# Recognition of an Aculeata thioredoxin by an antibody Fv

The target is a thioredoxin from Aculeata, a member of a family of small redox proteins. The site addressed here spans helices, strands and loops, and mixes acidic side chains with nonpolar ones.

Target sequence: MNGTVPVIVNFHADWCDPCKILTPKLIELIEPMDKLDLAIIDVEENPELVHVFEVKAVPAVIAISNGLVVDKFIGLVNNEMIENLIQKLIHEGPMNTENNKS

Starting antibody Fv: VH: EVQLVESGGGLVQPGGSLRLSCATSGFTISRYNMSWVRQAPGKGLVWIGEVRKGDGSTNYTPSLKDQFTISRDNAKNTLYLQMNSLRAEDTAVYYCTRSSPRGADIGHPYFIYWGQGTLVTVSS VL: DIQMTQSPSSLSASVGDRVTITCRASQDIRSFLNWYQQKPGKAPKLLIYYAIILQSGVPSRFSGSGSGTDFTFTISSLQPEDIATYYCQQSRSLPITFGQGTKLEIK

The predicted pose of the binder on its target:
Amino acid sequence: MNGTVPVIVNFHADWCDPCKILTPKLIELIEPMDKLDLAIIDVEENPELVHVFEVKAVPAVIAISNGLVVDKFIGLVNNEMIENLIQKLIHEGPMNTENNKS
Amino acid sequence: EVQLVESGGGLVQPGGSLRLSCATSGFTISRYNMSWVRQAPGKGLVWIGEVRKGDGSTNYTPSLKDQFTISRDNAKNTLYLQMNSLRAEDTAVYYCTRSSPRGADIGHPYFIYWGQGTLVTVSS
Amino acid sequence: DIQMTQSPSSLSASVGDRVTITCRASQDIRSFLNWYQQKPGKAPKLLIYYAIILQSGVPSRFSGSGSGTDFTFTISSLQPEDIATYYCQQSRSLPITFGQGTKLEIK
Repeated sequence: MNGTVPVIVNFHADWCDPCKILTPKLIELIEPMDKLDLAIIDVEENPELVHVFEVKAVPAVIAISNGLVVDKFIGLVNNEMIENLIQKLIHEGPMNTENNKS
Repeated sequence: EVQLVESGGGLVQPGGSLRLSCATSGFTISRYNMSWVRQAPGKGLVWIGEVRKGDGSTNYTPSLKDQFTISRDNAKNTLYLQMNSLRAEDTAVYYCTRSSPRGADIGHPYFIYWGQGTLVTVSS
Repeated sequence: DIQMTQSPSSLSASVGDRVTITCRASQDIRSFLNWYQQKPGKAPKLLIYYAIILQSGVPSRFSGSGSGTDFTFTISSLQPEDIATYYCQQSRSLPITFGQGTKLEIK
């Protein structure tokens, strides 16, 4: 086992009204899971990460698996998109088949 | 289910030392920032410090830094607080707590999961 | 260090009353402000994080507002089980600091 799980990265800001709905929802969905990590990044506190991931607007959601960006949603992110992303990271990765991807 | 259970509190004489333990279950301790917070009887909450997820680096309230050491044992899923040169003002209930959200920027913690606390009394 | 000052230090209110507690930071903490409830003999319980966001399972009568240096915690209709001490806590910068607490009683 490689010892790391996929990470959903949420970029947000206190001046971002849609972020105030999205971020708590991500926390609620991901906190009880052990197959997926969540990182919440305030863009005013982390300008280097904003630059590295080319985050042009908030809210933003970026999925990282095995050190690679595998998905990126900038701006409009609804519940269906989040739920599909979570299922993709959990099931289409190591758990989507009878055998784990190695 | 996430659980945190502190132990090791008790009566200690001034100048003494004591090590508190926080046994955790329901999560992998090295994936979270872990903190100690204390509360003197009838007083408010004081953050002592943290051990960070991953590399285990530590941060402390500056006035407490020389007196307290936070460490963890990943294999045992246990957090420790070593307390030295104890004085009467160190009498308090000591809580361990886990920062949330999981994987979040460690500079901006809020604390969902707390132990029940363990009482340390420093008295001559 | 960022000092957090709560007002009032204590208050009494009747069941059904609207209760307001304020918290002021000594410097700008943006929205990195959390609210906790603590009942005697128990650990603190997180109610609100990021100034306005209700923690899962917390009743909707609790709310938070504010940003920058001035923050407000509100109970829209006080219930008997809300007897507790309430704390604000900043998470903008280390060291993490708490307000001195507000003791709420039912009269």

All structures and binding changes below are a computational model's predictions, not observations. Numbering runs sequentially along each chain instead of following an antibody scheme. Binder residues are marked VH or VL, and unmarked residues belong to the target. Each variant is built on the running best, initially the starting design, and compared with it.

## The light-chain face and CDR-H3

The first variant has arginine in place of VH His108, arginine in place of VL Ile53 and histidine in place of VL Arg92. VH His108 and VL Arg92 both rest against Glu45, the arginine forming a salt bridge, while VL Ile53 lies on Pro24.

It seems from the prediction that this variant binds far less strongly than the running best, and it is set aside. The model finds no reliable placement for it. Losing a salt bridge and putting charge against a nonpolar proline are both plausible costs.

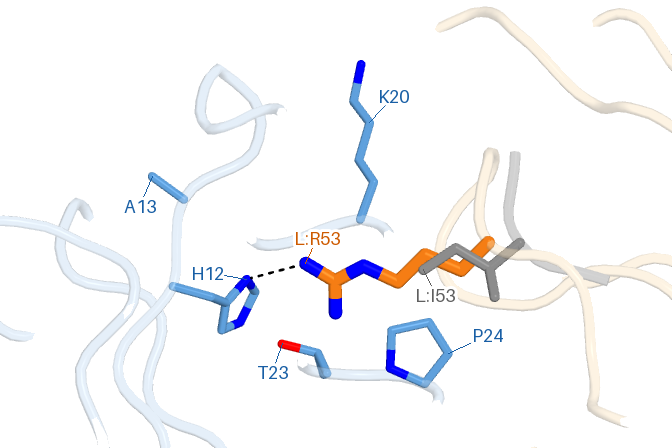
Arginine in place of VL Ile53 near His12, Ala13, Lys20, Thr23 and Pro24, with the old side chain gray, the new one orange and target residues blue. Dashes in these pictures mark polar contacts in a single prediction; the text follows the consensus of the predictions, so the two can differ.

The next variant has lysine in place of VH Arg102, methionine in place of VH Tyr110 and arginine in place of VL Tyr50. VH Arg102 pairs with Asp37 and hydrogen-bonds to the backbone of Ile30, Met33 and Leu36, while VH Tyr110 grazes Ile27. VL Tyr50, in CDR-L2, lies against His12 and Asp14 and hydrogen-bonds to Asp42 and the Asp14 backbone.

With these in place, the binder is predicted to outbind the running best by a wide margin, and all three are carried forward. The lysine keeps the backbone bonds but not the salt bridge, and the methionine finds no steady partner. VL Arg50 forms salt bridges with Asp14 and Asp42. Charge complementarity is an attractive explanation, although no change is tested alone.

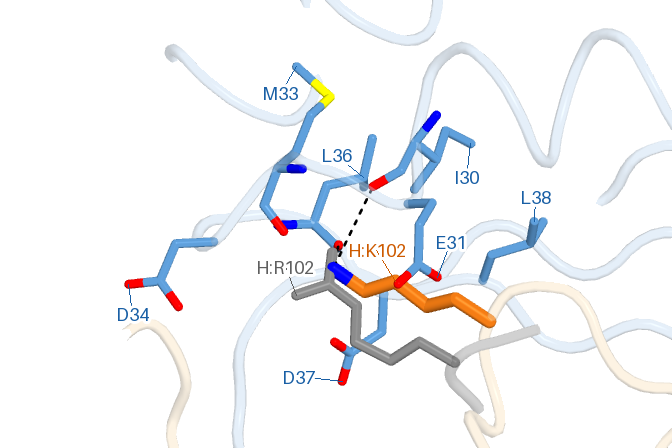
Lysine in place of VH Arg102, with Ile30, Glu31, Met33, Asp34, Leu36, Asp37 and Leu38.

Another variant has tyrosine in place of VH Thr28, asparagine in place of VH Ser100 and tyrosine in place of VH His108. The threonine brushes Asp34, the serine hydrogen-bonds to Glu31, and the histidine touches Glu45.

The computed verdict is a probably worse binder, which is not kept. VH Tyr108 leans on His12, but the other new side chains make no lasting contact. The lost bond to Glu31 may contribute.

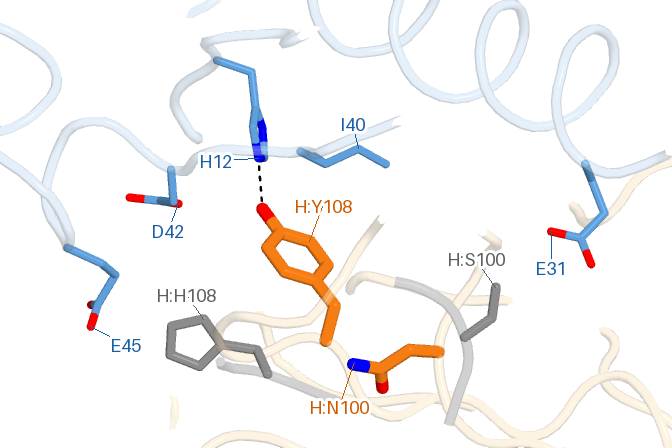
Tyrosine in place of VH His108 and asparagine in place of VH Ser100, with His12, Glu31, Ile40, Asp42 and Glu45.

## The loop around Asp34

Here asparagine stands in place of VH Tyr32, alanine in place of VH Lys102 and leucine in place of VL Ile53. The tyrosine scarcely reaches Met33, and the isoleucine sits on Pro24. The lysine lies against Ile30, Glu31 and Asp37 and bonds to the neighboring backbone.

In this variant, the modelled bond with the target is stronger, and it becomes the running best. The asparagine has no steady partner, the alanine only skims Leu38 and Ala39, and the leucine covers Lys20 as well as Pro24. Elsewhere, VH Thr28 gains hydrogen bonds to Asp34, and VH Asp105 no longer sits close to the like-charged Asp42. The benefit may come from a resettling of the heavy-chain loops.

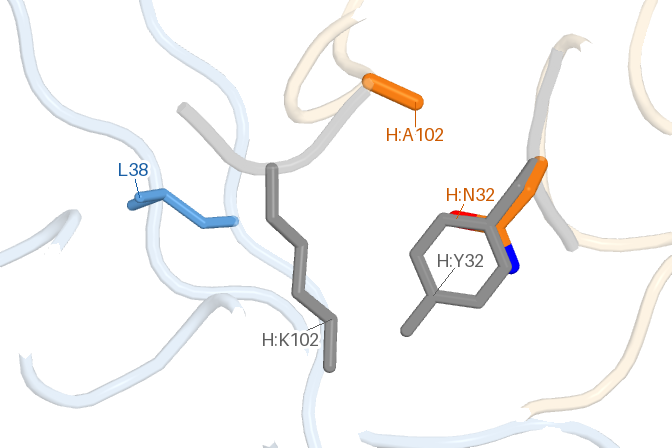
Alanine in place of VH Lys102 and asparagine in place of VH Tyr32, with Leu38 drawn and the old binder laid onto the new pose.

A single change puts lysine back in place of VH Ala102, which only lightly touches Leu38 and Ala39.

Once it is made, the binder is expected to grip more loosely than the running best, so alanine stays. The lysine regains backbone bonds to Met33 and Leu36, but VH Asp105 returns to the vicinity of Asp42, VH Thr28 loses its bonds to Asp34, and VH Met110 leaves Ile27. A long side chain here apparently makes its own contacts at the expense of others.

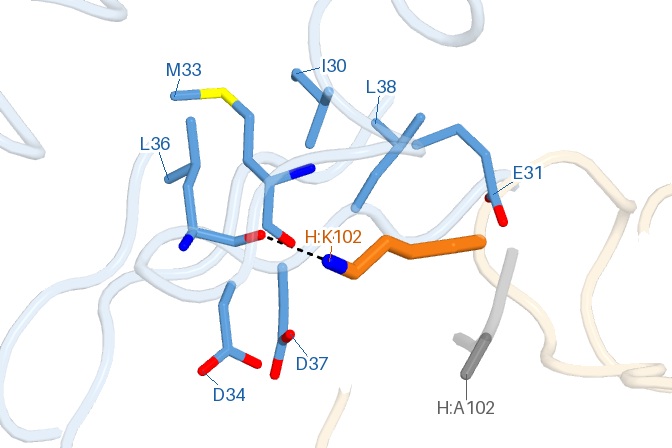
Lysine in place of VH Ala102, with Ile30, Glu31, Met33, Asp34, Leu36, Asp37 and Leu38.

## Glu45 and the neighborhood of Glu31

In CDR-L3, tyrosine goes in place of VL Arg92, the salt-bridge partner of Glu45.

Grafting it onto the running best loosens the predicted grip, and arginine is retained. The tyrosine makes no steady contact. VH His108 picks up a hydrogen bond to Glu45, but this seems a poor substitute for the charge pair.

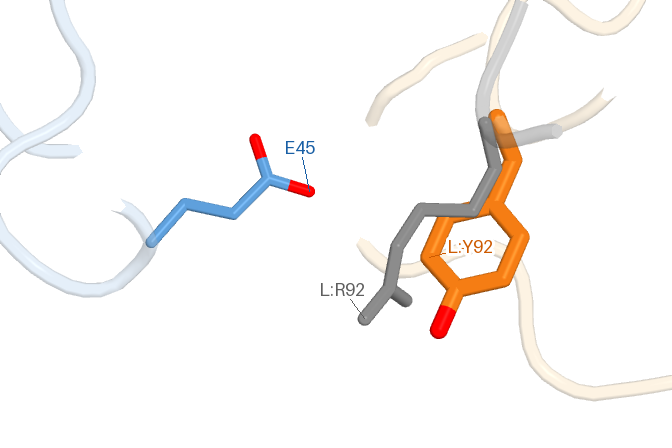
Tyrosine in place of VL Arg92, with Glu45.

The following variant has arginine in place of VH Ala102, proline in place of VH Ala104 and tyrosine in place of VL Arg50. The first alanine skims Leu38 and Ala39, the second has no steady partner, and VL Arg50 pairs with Asp14 and Asp42.

The model suggests that it binds far less strongly than the running best, and it is dropped. VH Arg102 gains backbone bonds and a salt bridge to Asp34, and the proline meets Val7, but VL Tyr50 merely brushes Ile40. The lost light-chain salt bridges and the renewed bulk at VH position 102 are both suspects.

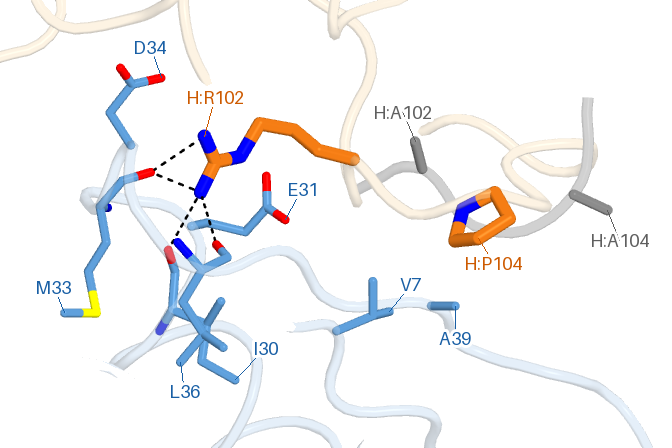
Arginine in place of VH Ala102 and proline in place of VH Ala104, with Val7, Ile30, Glu31, Met33, Asp34, Leu36 and Ala39.

At the base of CDR-H3, lysine goes in place of VH Arg98, arginine in place of VH Ser100 and aspartate in place of VH Tyr113. VH Arg98 holds Glu31 by a salt bridge and a bond to its backbone. The serine and tyrosine touch Glu31 lightly, the tyrosine also grazing Pro32.

With these in place, the binder appears in the model to underperform the running best, which stands. VH Arg100 takes over the salt bridge and lies against Ile27, while the lysine and aspartate make no steady contact. VH Thr28 also loses Asp34, and VH Met110 loses Ile27. It may matter from which position the charge reaches Glu31.

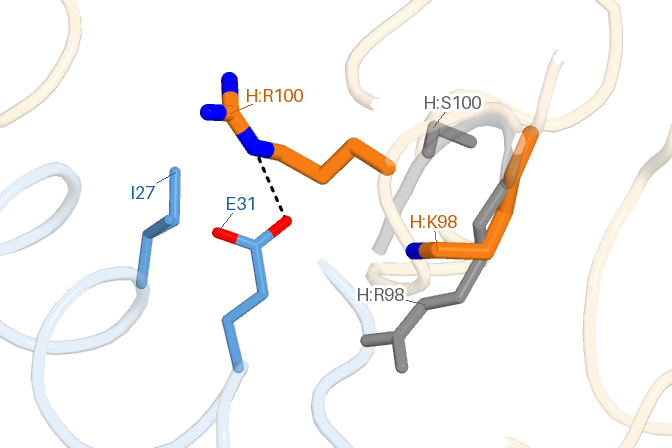
Arginine in place of VH Ser100 and lysine in place of VH Arg98, with Ile27 and Glu31.

In the same loop, asparagine goes in place of VH Ser99, which has no steady contact with the target.

The prediction is a probably better binder, and it becomes the running best. The asparagine has no steady contact either, so its own contacts do not explain the gain. The VH Ala102 backbone now bonds to Glu31, and VL Arg50 to His12, suggesting an indirect effect through loop shape.

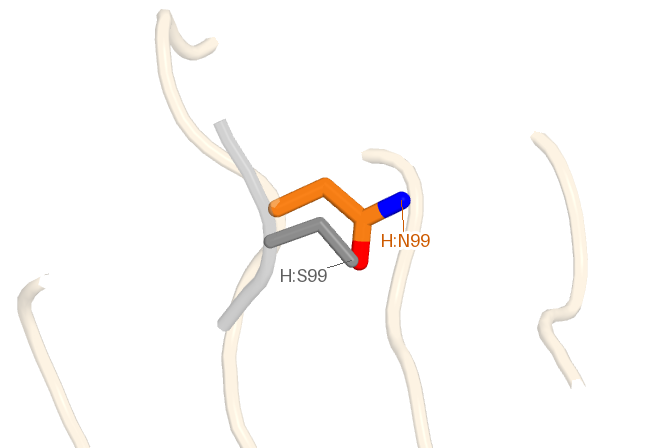
Asparagine in place of VH Ser99, with no target residue close enough to be drawn.

## CDR-L1 and CDR-H1

One variant has tryptophan in place of VH Phe27, tyrosine in place of VL Arg30 and alanine in place of VL Phe32. VH Phe27 grazes Asp34. VL Arg30 forms salt bridges with Asp14, Asp42, Glu44 and Glu45, and VL Phe32 lies over Asp42 and Glu45.

Its computed bond with the target is much weaker than in the running best, and it is discarded. The tryptophan rests on Asp34 and the tyrosine on Glu45, while the alanine loses contact. The acidic cluster is probably left short of both countercharge and cover, even though VL Arg50 now reaches Glu45.

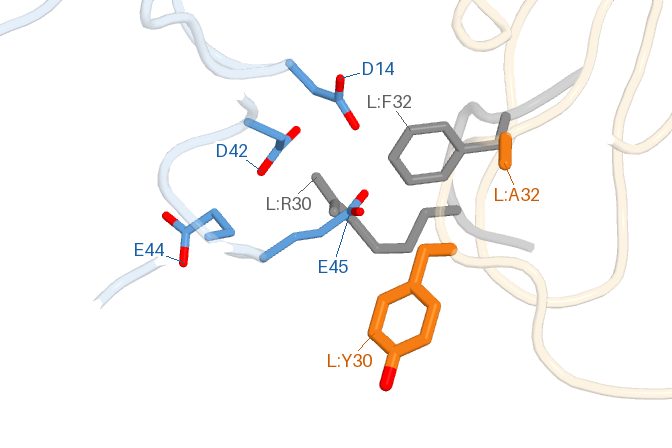
Tyrosine in place of VL Arg30 and alanine in place of VL Phe32, with Asp14, Asp42, Glu44 and Glu45.

Next come arginine in place of VH Tyr113, tryptophan in place of VL Arg30 and glutamate in place of VL Leu53. The old residues contact, respectively, Glu31, the acidic cluster, and Lys20 with Pro24.

Once these are made, the binder is predicted to grip far more loosely, and none is kept. No dependable pose emerges. Removing positive charge and adding negative charge would plausibly disfavor so acidic a site.

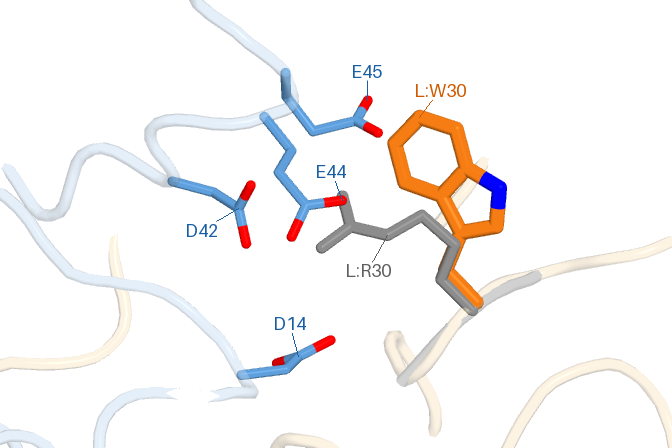
Tryptophan in place of VL Arg30, with Asp14, Asp42, Glu44 and Glu45, the variant laid onto the earlier design's pose.

Tyrosine in place of VH Thr28 now appears alone. In this background, the threonine hydrogen-bonds to Asp34 through both side chain and backbone.

Grafting it onto the running best weakens the modelled grip, so threonine stays. The tyrosine hardly reaches Asp34, and VH Arg31 loses its salt bridge to that residue. A short hydroxyl side chain probably suits this loop better than a large ring.

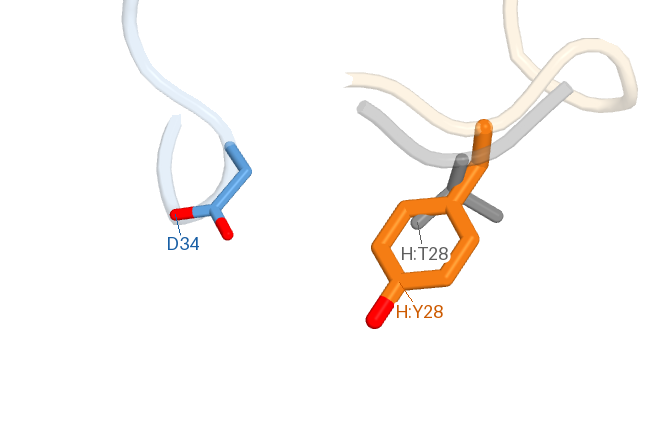
Tyrosine in place of VH Thr28, with Asp34.

A further variant has histidine in place of VH Arg31, tryptophan in place of VH Met110 and lysine in place of VL Arg30. VH Arg31 pairs with Asp34 and Asp37 and touches Val5, the methionine rests on Ile27, and VL Arg30 serves the acidic cluster.

By the prediction, it seems to bind far less strongly than the running best, and it is set aside. Its placement is uncertain. Lysine keeps the charge but lacks arginine's broad bonding group, though the other changes could equally be responsible.

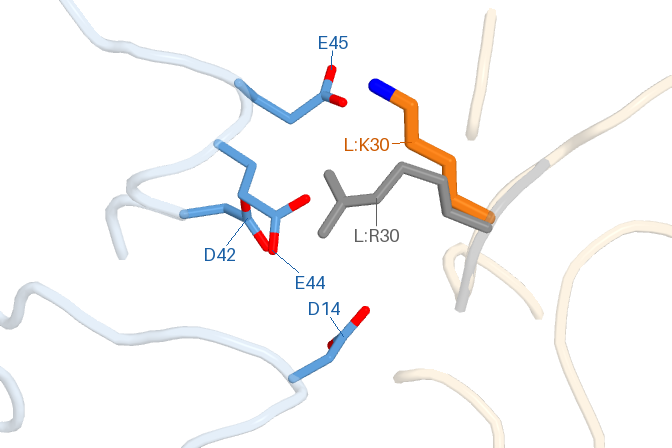
Lysine in place of VL Arg30, with Asp14, Asp42, Glu44 and Glu45, the variant laid onto the earlier design's pose.

## CDR-L2 and neighboring loops

Along the target helix, phenylalanine goes in place of VL Tyr49, glycine in place of VL Ile52 and leucine in place of VL Ser56. The framework tyrosine covers Pro24 and Ile27, the isoleucine meets Lys20, and the serine meets Glu28.

With these in place, the binder is expected to underperform the running best, which is retained. The phenylalanine keeps the ring's contacts and adds Thr23, and the leucine still meets Glu28. The glycine loses Lys20, and VL Arg50 loses its bond to His12. Reduced packing and a more flexible loop may be the cause.

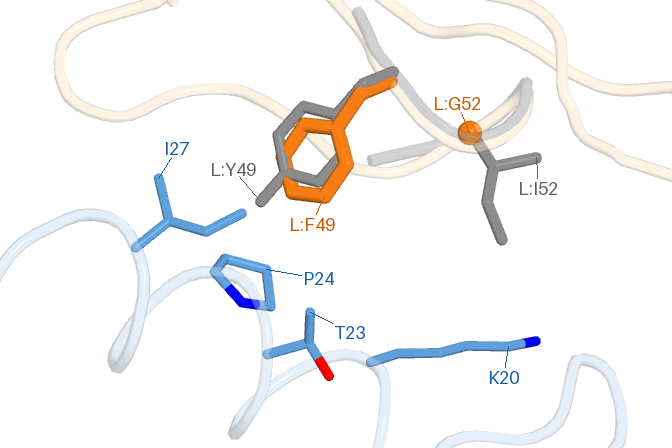
Phenylalanine in place of VL Tyr49 and glycine in place of VL Ile52, with Lys20, Thr23, Pro24 and Ile27.

Another variant has histidine in place of VH Tyr113, tyrosine in place of VL Ser31 and leucine in place of VL Gln55. VH Tyr113 lies against Glu31, the serine hydrogen-bonds to Asp14, and the glutamine brushes Ile27.

The computed verdict is probably a far worse binder, and it is not adopted. The model cannot place it with confidence. A ring crowding Asp14 is one possible reason.

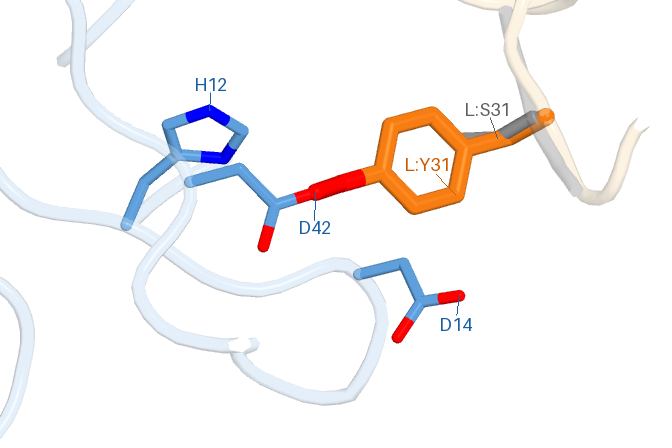
Tyrosine in place of VL Ser31, with His12, Asp14 and Asp42.

Arginine in place of VH Ala102 is also combined with leucine in place of VL Arg30 and tyrosine in place of VL Arg50. The alanine's backbone bonds to Glu31 and Leu38. Both light-chain arginines engage the acidic cluster, and VL Arg50 also bonds to His12.

In this variant, the predicted bond is much weaker than in the running best, and the changes are dropped. No trustworthy pose is found. The loss of both charges facing Asp14 and Asp42 is a likely contributor.

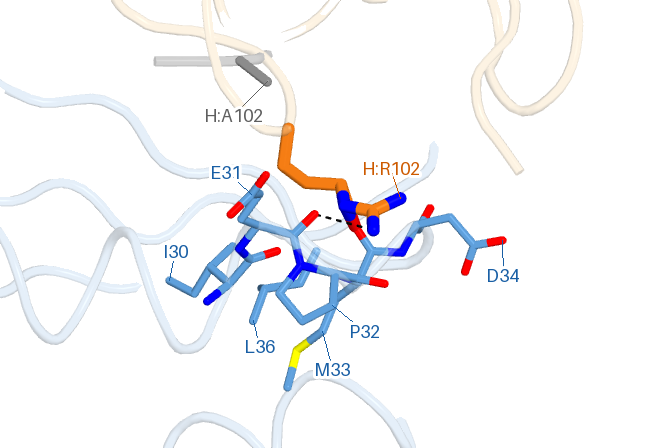
Arginine in place of VH Ala102, with Ile30, Glu31, Pro32, Met33, Asp34 and Leu36.

## The interface as a whole

The best design overall is the variant that introduces VH Asn99. It also differs from the start by VH Asn32, VH Ala102, VH Met110, VL Arg50 and VL Leu53. It is predicted to bind far better than the starting design, with a confidently modelled interface.

Its sequence: VH: EVQLVESGGGLVQPGGSLRLSCATSGFTISRNNMSWVRQAPGKGLVWIGEVRKGDGSTNYTPSLKDQFTISRDNAKNTLYLQMNSLRAEDTAVYYCTRNSPAGADIGHPMFIYWGQGTLVTVSS VL: DIQMTQSPSSLSASVGDRVTITCRASQDIRSFLNWYQQKPGKAPKLLIYRAILLQSGVPSRFSGSGSGTDFTFTISSLQPEDIATYYCQQSRSLPITFGQGTKLEIK

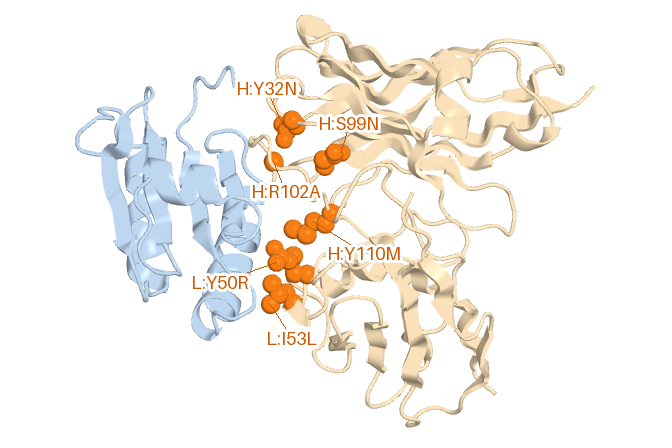
The whole final complex, with the target pale blue, the binder pale orange and the side chains that differ from the start as orange spheres.

The predictions favor positive charge facing Asp14, Asp42, Glu44 and Glu45, supplied by VL Arg30, VL Arg50 and VL Arg92, with VL Phe32 and a small polar VL Ser31 alongside. Of these, only VL Arg92 is tested alone. On the heavy chain, they favor VH Arg98 at Glu31, VH Arg31 at Asp34 and Asp37, and the short hydroxyl side chain of VH Thr28 at Asp34.

In CDR-H3, they favor a small residue at VH position 102, whose backbone can pair with Leu38, and asparagine over serine at VH position 99. The helix bearing Lys20, Pro24 and Ile27 is matched by the largely nonpolar VL Tyr49, VL Ile52, VL Leu53 and VH Met110.

The predictions argue against replacing the interface arginines, putting a long side chain at VH position 102 or a large ring at VH position 28, and, less certainly, placing charge at VL position 53.